# Reshaping a nanobody against a Loktanella secretion protein

The target is a type II secretion system protein from Loktanella sp. IMCC34160, possibly just one domain of it. The site is a helix, the loop that follows it and some neighboring strands. The binder is a 125-residue nanobody that reaches this surface with its CDR2 and CDR3 loops.

Target sequence: MVVALMPALIGAARGPQERLRALERAEFARSFFDQAEVLGAFAATEGTYEDRFHYTLAASDQPSAGPSRFDSLVALTRLDMTVEDQVYGGRDSFTRVIAHER

Starting nanobody: QVQLQESGGGTVQPGGSLKLSCSAAPELYSSAYAMGWFRQAPGQEREFVAGIVLLFGLAYYADSVKGRFTISRDNAMNAVYLQMNSVKAEDTAVYYCAALVELSRLTRPENYGYWGQGTQVTVSS

Predicted complex (target, then binder):
Amino acid sequence: MVVALMPALIGAARGPQERLRALERAEFARSFFDQAEVLGAFAATEGTYEDRFHYTLAASDQPSAGPSRFDSLVALTRLDMTVEDQVYGGRDSFTRVIAHER
Amino acid sequence: QVQLQESGGGTVQPGGSLKLSCSAAPELYSSAYAMGWFRQAPGQEREFVAGIVLLFGLAYYADSVKGRFTISRDNAMNAVYLQMNSVKAEDTAVYYCAALVELSRLTRPENYGYWGQGTQVTVSS
């Protein structure tokens, strides 16, 4: 369960509808990351899902923290995503680091 | 079971362009996580060319075709396409469309449960 730092929208004094919209943006990003991780699809992209969520994705290699024989077997890719709700408003950024076979 | 059909193959000059199409049965298209293009030259293993994650339209490419080929989809037509630009002699192969119905690595041909019949692309002077 690694989710990028989300704005502190949950529990804020903005009312239930804004909390719902924030959860929708977060769930969109989570679904995207979960599928990309399993599929092995780590490429920069941009698009609009169902005329509502405009998203951008950046993918970058992460260097290892130090020398390790395991670094030659595993790569780390950082995915940085923005999600903008073009119907109800609101914009959030999400990050996930994915470990995968070289 | 449900079928995939490729079209658009043919002969093209080096540096030219060609567009391949793959039509999927509606039930297959709606159940697939991704669609992919693979190719096989004589005496070689089938290799990944490009894939598209259907839910998000996220495209992924083999390094050998990045910047030259573009994969796209049309959800209304249950179809995916491969636009091949700046083609080279080494692009000569039979091109196969495939559908990934179990969530797994999209670049591995053994993960795909459904395959088209293939369409020949020949790059010649």

Residues are numbered sequentially along each chain, not by an antibody scheme. All structures and binding effects here are model predictions, with no experiment behind them. Each mutant is built from and compared with the reference, the best design so far, which is initially the starting nanobody.

## Leu106 to Val

The binder's Leu106, in CDR3, makes a backbone-to-backbone hydrogen bond with the target's Leu39 and rests against Leu39 and Ala41. Should Val be adopted, the target is predicted to be held more weakly. The model can no longer place the binder reliably. Valine is shorter and branches next to the backbone, which may spoil the fit against the target's loop.

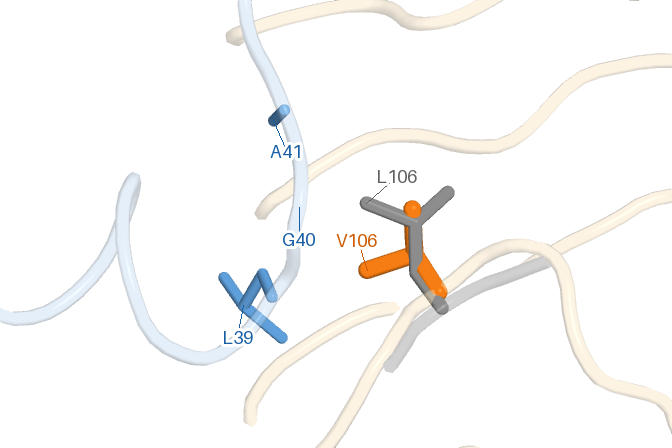
Leu106 to Val, laid onto the earlier pose near Leu39, Gly40 and Ala41, with the old side chain gray, the new one orange and target residues blue. Throughout, dashed lines are the polar contacts of just the one model drawn; some don't hold up in repeat predictions, and the text doesn't count them.

## Leu100 to Trp

Leu100, also in CDR3, only grazes the target's Leu39. Trp at this position is predicted to disfavor binding. No dependable binding mode emerges, perhaps because the large indole ring crowds the interface or distorts CDR3.

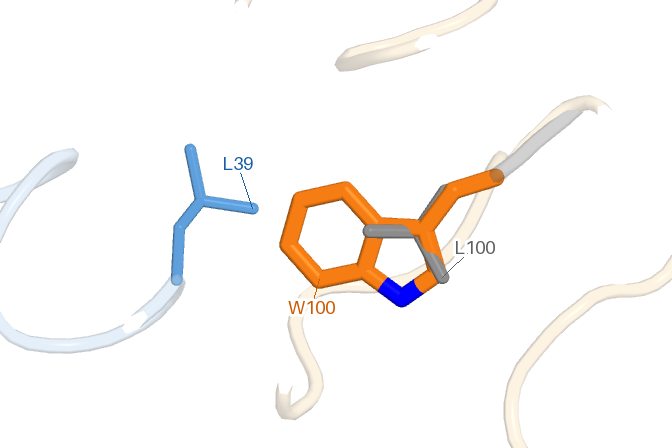
Leu100 to Trp, laid onto the earlier pose beside the target's Leu39.

## Leu55 to Ile, Tyr60 to Phe and Leu103 to Phe

In CDR2, Leu55 touches the target's Tyr49 and Tyr60 touches its Ala41, while Leu103 in CDR3 lies against its Val38 and Leu39. In the model, this triple change seems to hurt. The mutant's placement is uncertain, and the loss cannot be assigned to any one replacement.

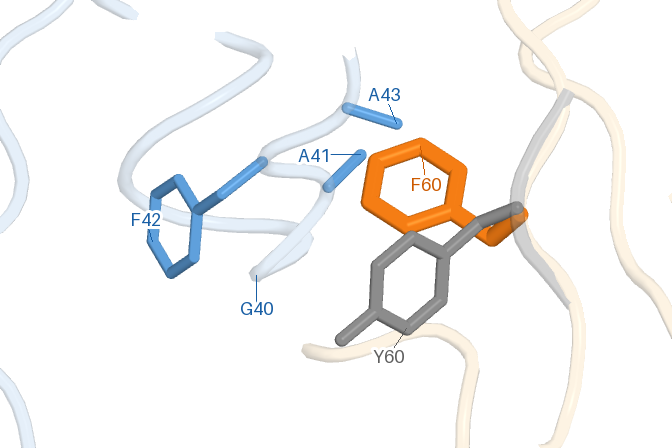
Tyr60 to Phe, laid onto the earlier pose near the target's Gly40, Ala41, Phe42 and Ala43.

## Leu55 to Ile, Leu58 to Phe and Ser104 to Leu

The binder's Leu55 meets the target's Tyr49, Leu58 sits against Phe32, Ala41 and Thr45, and Ser104 brushes Val38 and Leu39. Per the model, these replacements probably lower affinity. Again the docking is unreliable. Ile55 is common to this mutant and the previous one, but it is never tested alone.

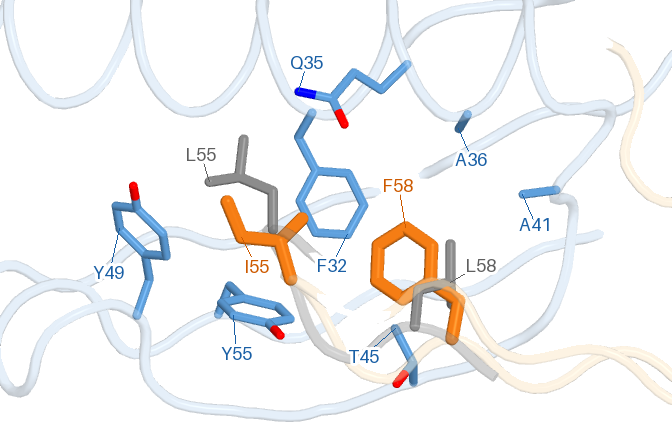
Leu58 to Phe and Leu55 to Ile, with target residues including Phe32, Thr45 and Tyr49.

## Leu103 to Ala

The binder's Leu103 covers Val38 and Leu39 on the target helix. According to the prediction, Ala makes the binder worse at holding the target. With no trustworthy complex to inspect, one guess is that the starting interface cannot spare this hydrophobic contact.

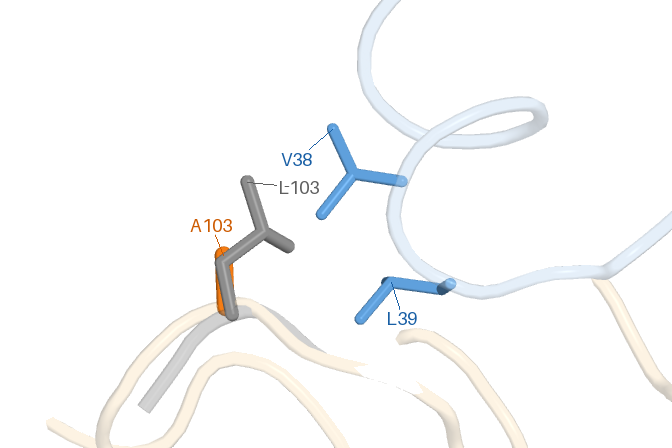
Leu103 to Ala beside the target's Val38 and Leu39.

## Val53 to Phe

Val53, in CDR2, leans on the target's Leu39. Should Phe take its place, the expected grip is weaker. The model finds no convincing arrangement of the two proteins, possibly because a broad, rigid ring does not fit here.

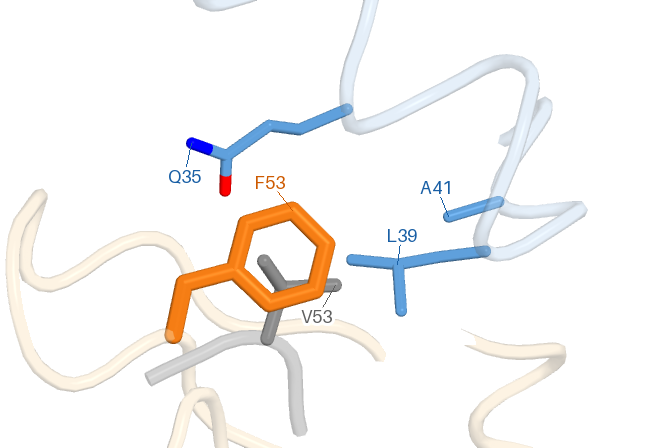
Val53 to Phe near the target's Gln35, Leu39 and Ala41.

## Leu55 to Asp

The binder's Leu55 lies against the target's Tyr49. Asp in this part of the binding region is predicted to favor binding. It still touches Tyr49, so the contacts do not explain the gain, though a polar group may be more comfortable here than a greasy one. This mutant becomes the reference.

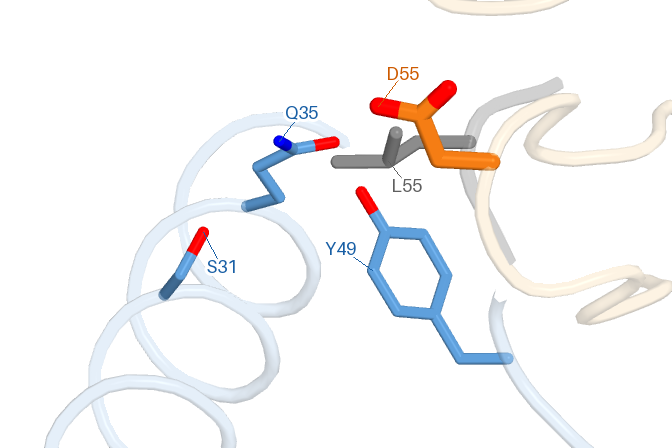
Leu55 to Asp among the target's Ser31, Gln35 and Tyr49.

## Val53 to Met, Leu58 to Ala and Ala59 to Lys

All three lie in CDR2. Val53 touches the target's Leu39, Leu58 meets Phe32, Ala41 and Thr45, and Ala59 skims Ala43. The combined change seems to help predicted binding, and all three replacements are carried forward.

Met53 reaches Phe32 and Gln35 as well as Leu39. Ala58 keeps Phe32 and Thr45 and gains a backbone hydrogen bond to the target's Tyr55, while Lys59 forms one to Thr45. The binder's Asp55 trades Tyr49 for a hydrogen bond to Gln35, and its Tyr33 now touches Gln35 too. CDR2 may be settling more snugly, but the credit belongs to the group.

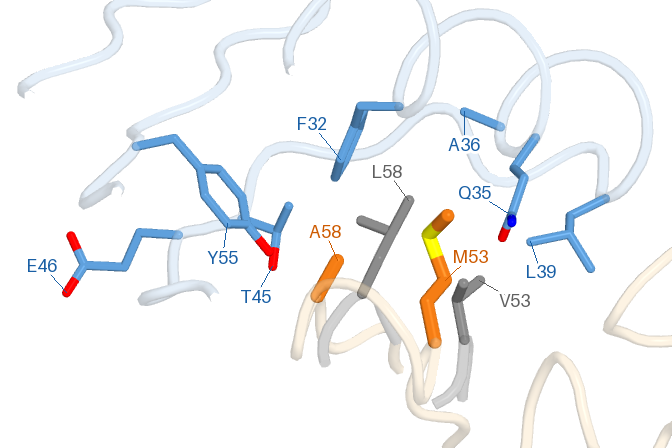
Leu58 to Ala and Val53 to Met, with target residues including Phe32, Gln35, Leu39, Thr45 and Tyr55.

## Tyr33 to Lys, Tyr60 to Gln and Leu106 to Tyr

The binder's Tyr33, in CDR1, contacts the target's Gln35. Tyr60 covers Ala41 and Ala43, and Leu106 both touches and hydrogen-bonds to Leu39. Per the model, this set probably lowers affinity sharply.

Lys33 makes no lasting contact, and Gln60 swaps the alanine contacts for a hydrogen bond to the Gly40 backbone. Tyr106 keeps its hold on Leu39 and adds Gly40 and Ala41. Losing the rings at 33 and 60 plausibly outweighs these additions, although the effects are not separated.

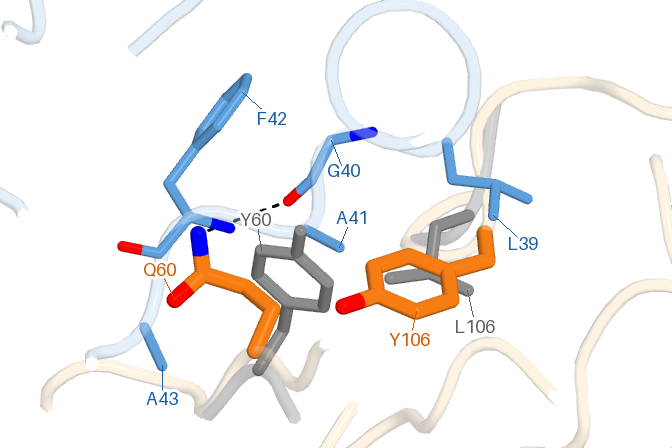
Tyr60 to Gln and Leu106 to Tyr near target residues Leu39 through Ala43, with the old binder laid onto the new pose.

## Asp55 to Asn

The binder's Asp55 hydrogen-bonds to the target's Gln35. According to the prediction, Asn leaves the binder about as good at holding the target. The amide makes the same bond, suggesting that the negative charge is dispensable. The reference keeps Asp.

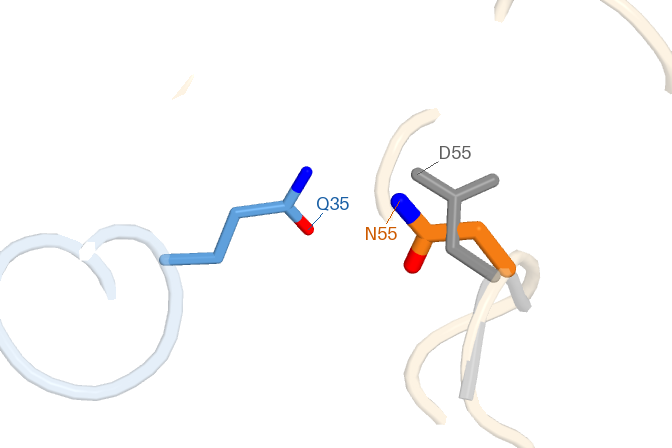
Asp55 to Asn beside the target's Gln35.

## Phe56 to Val, Ser104 to Leu and Leu106 to Gly

The binder's Phe56 nestles among the target's Phe28, Ser31, Phe32, Gln35 and Tyr55, with a backbone hydrogen bond to Tyr55. Ser104 lightly touches Val38 and Leu39, and Leu106 sits on Leu39. Should these replacements be adopted, the target is predicted to be held far more weakly.

Val56 retains its backbone bond but otherwise reaches only Phe28 and Phe32. Gly106 is left with just its backbone bond to Leu39, and Leu104 remains peripheral. The likely cost is lost hydrophobic surface at 56, 106 or both.

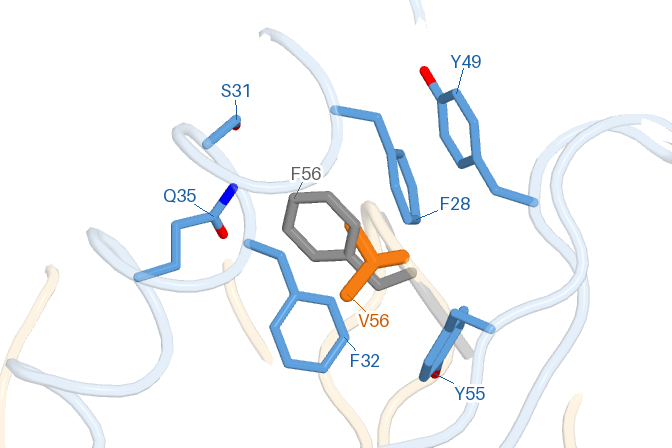
Phe56 to Val among the target's Phe28, Ser31, Phe32, Gln35, Tyr49 and Tyr55.

## Leu106 to Phe

In the reference, the binder's Leu106 engages the target's Leu39 through both backbone and side chain. Phe here favors binding in the model. It preserves those interactions and extends over Gly40 and Ala41, whose small size probably lets a flat ring lie close to the loop. Tyr106 made the same contacts, hinting that the earlier mutant suffered from its other replacements. Phe106 joins the reference.

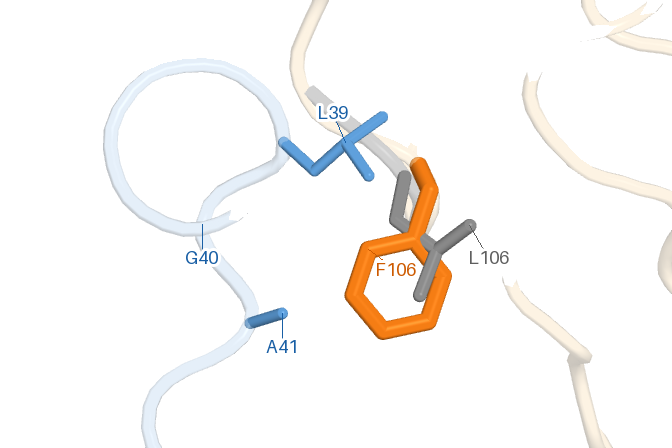
Leu106 to Phe against the target's Leu39, Gly40 and Ala41.

## Met53 to Val, Ala58 to Leu, Val101 to Thr and Phe106 to Leu

The binder's Met53 spans the target's Phe32, Gln35 and Leu39, Ala58 meets Phe32, Thr45 and Tyr55, and Phe106 covers Leu39 through Ala41. Val101 has no stable partner on the target. This change seems to hurt badly in the prediction.

Positions 53, 58 and 106 are back to their starting residues. Val53 and Leu106 reach only Leu39, and Thr101 stays out of contact. Leu58 regains Ala41, but the backbone bonds from 58 to Tyr55 and from Lys59 to Thr45 vanish. The bulkier leucine may hold CDR2 off the target's strands.

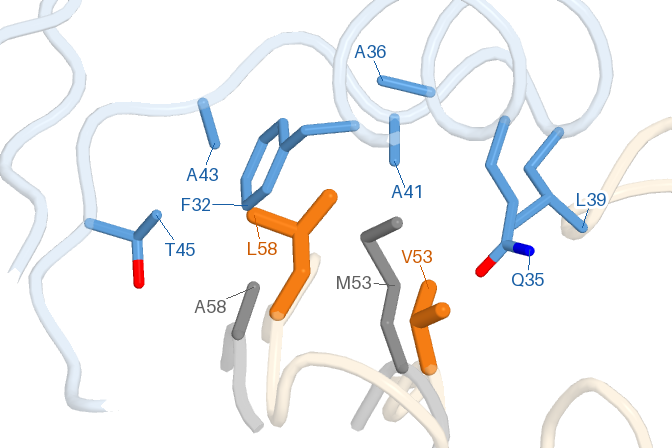
Ala58 to Leu and Met53 to Val, with target residues including Phe32, Leu39, Ala41 and Thr45.

## Leu103 to Val

The binder's Leu103 now touches the target's Gln35, Val38 and Leu39. Per the model, Val probably has little effect on affinity. It keeps only Val38, and some neighboring contacts fade while the binder's Phe56 picks up Tyr49. The lost contacts apparently matter little in this design. The reference is unchanged.

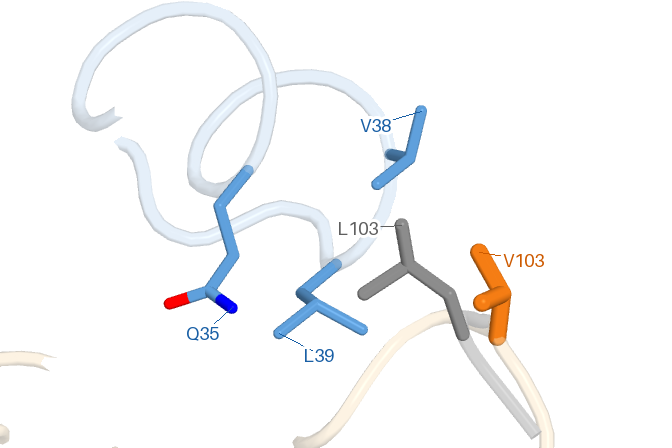
Leu103 to Val near the target's Gln35, Val38 and Leu39.

## Phe56 to Glu

The ring of the binder's Phe56 lies against the target's Phe28, Ser31, Phe32 and Gln35. According to the prediction, Glu makes the binder much worse at holding the target. Glu56 keeps the backbone bond to Tyr55 and touches Phe28, Phe32 and Tyr55, but the binder's Met53 and Asp55 both lose Gln35. A carboxylate is costly to take out of water, and these aromatic neighbors probably offer little in return.

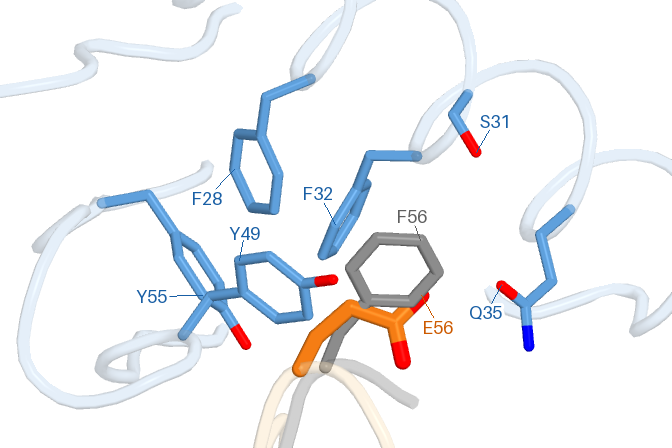
Phe56 to Glu, with target residues including Phe28, Phe32 and Tyr55.

## Leu103 to Gly

The reference still has Leu103 against the target's Gln35, Val38 and Leu39. Should Gly be adopted, the target is expected to be held about equally tightly. Gly103 hardly reaches Val38 and Leu39, while the binder's Tyr33 gains contact with Leu39. Since Ala hurt the starting design, the replacements adopted in between may have made this side chain expendable. Leu stays in the reference.

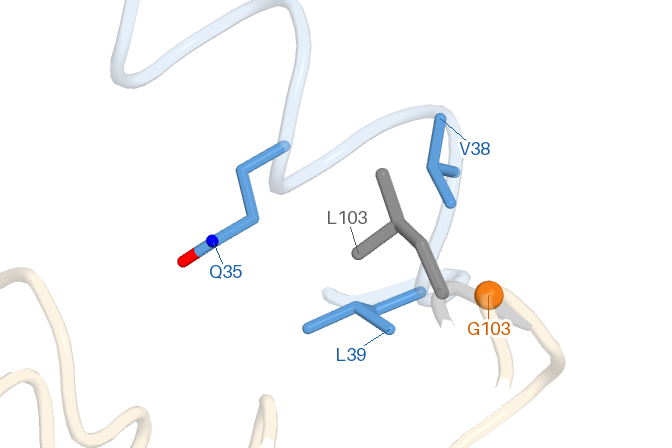
Leu103 to Gly near the target's Gln35, Val38 and Leu39.

## Tyr33 to Trp, Val101 to Thr, Leu103 to Val and Arg105 to Tyr

The binder's Tyr33 touches the target's Gln35, Val101 has no regular contact, and Leu103 meets Gln35, Val38 and Leu39. Arg105 lies on Gly40 and shares a backbone hydrogen bond with Val38. Together, these replacements are predicted to favor binding, and all four enter the reference.

Trp33 reaches Leu39 as well as Gln35. Tyr105 gives up the backbone bond but spreads across Val38, Leu39, Gly40 and Phe42. Thr101 remains uninvolved and Val103, roughly neutral alone, touches only Val38. The new rings are thus the likeliest contributors, though neither is tested separately.

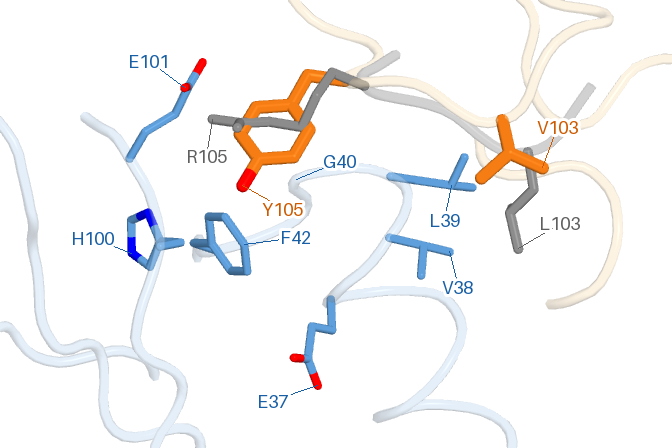
Arg105 to Tyr and Leu103 to Val, with target residues including Val38, Leu39, Gly40 and Phe42.

## Asp55 to Arg

The binder's Asp55 rests against the target's Gln35 and hydrogen-bonds to it. In the model, the change to Arg seems to do next to nothing. Arg55 loses the bond and only grazes Ser31, Gln35 and Tyr49. Tolerance of Asp, Asn and Arg suggests a partly exposed position where neither the charge nor that bond is essential. Asp is retained.

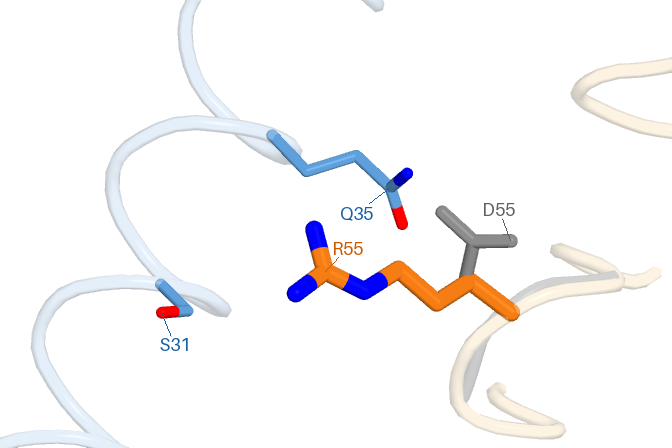
Asp55 to Arg beside the target's Ser31 and Gln35.

## Phe56 to Asp

The binder's Phe56 contacts the target's Phe28, Ser31, Phe32, Gln35 and Tyr49, and its backbone bonds to Tyr55. Per the model, Asp probably lowers affinity greatly. The complex can no longer be predicted with confidence. Like Val and Glu, Asp presumably cannot stand in for a ring in this aromatic patch, and Phe stays.

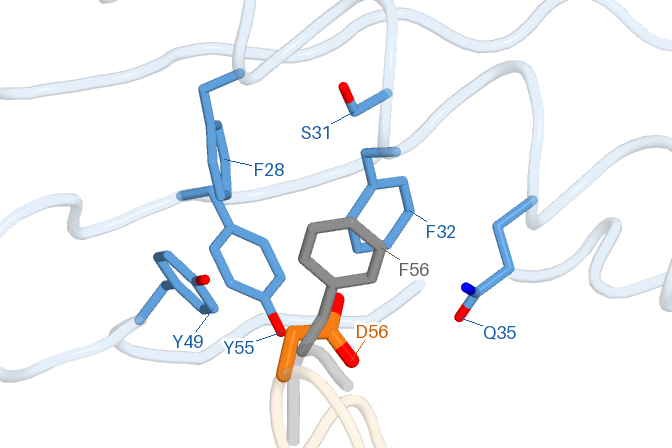
Phe56 to Asp, laid onto the earlier pose among target residues including Phe28, Phe32, Tyr49 and Tyr55.

## What this target wants

The best design is the mutant that introduced Trp33 and Tyr105. It differs from the start by Trp33, Met53, Asp55, Ala58, Lys59, Thr101, Val103, Tyr105 and Phe106. Its predicted binding is far better, and its interface is modelled with confidence.

Final nanobody: QVQLQESGGGTVQPGGSLKLSCSAAPELYSSAWAMGWFRQAPGQEREFVAGIMLDFGAKYYADSVKGRFTISRDNAMNAVYLQMNSVKAEDTAVYYCAALTEVSYFTRPENYGYWGQGTQVTVSS

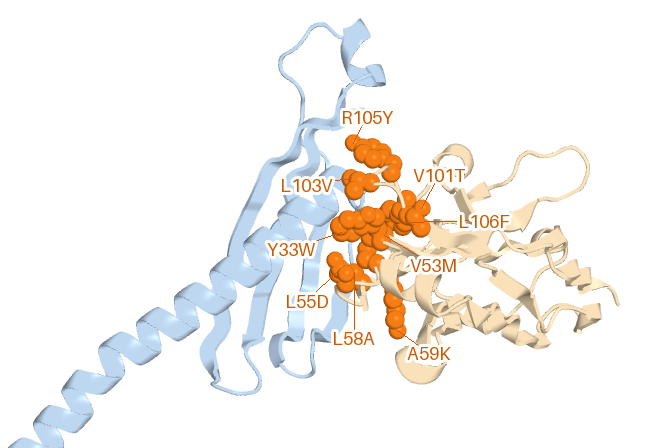
The whole final complex, with the target pale blue, the binder pale orange and side chains that differ from the start as orange spheres.

The predictions favor aromatic side chains on two target patches. Around the target's Phe28 and Phe32, the binder needs Phe56. Along the stretch from Val38 to Ala43, Phe106 has the clearest support, with its backbone bond to Leu39. Trp33, Tyr60 and Tyr105 add further cover, though the evidence for them comes from combined replacements.

In CDR2, the predictions favor flexible Met53, small Ala58 and Lys59 as a set, with backbone bonds to the target's Tyr55 and Thr45. Binder position 55 suits a polar residue of either charge or none, and 103 tolerates small residues once the rest of the interface is established. The binder's Arg108 forms a salt bridge with the target's Glu101 in both the starting and final designs, but its worth is untested.

The replacements to avoid, by these predictions, are above all acidic residues at binder position 56, along with Phe at 53, Trp at 100 and Val at 106, each of which unsettles the starting complex.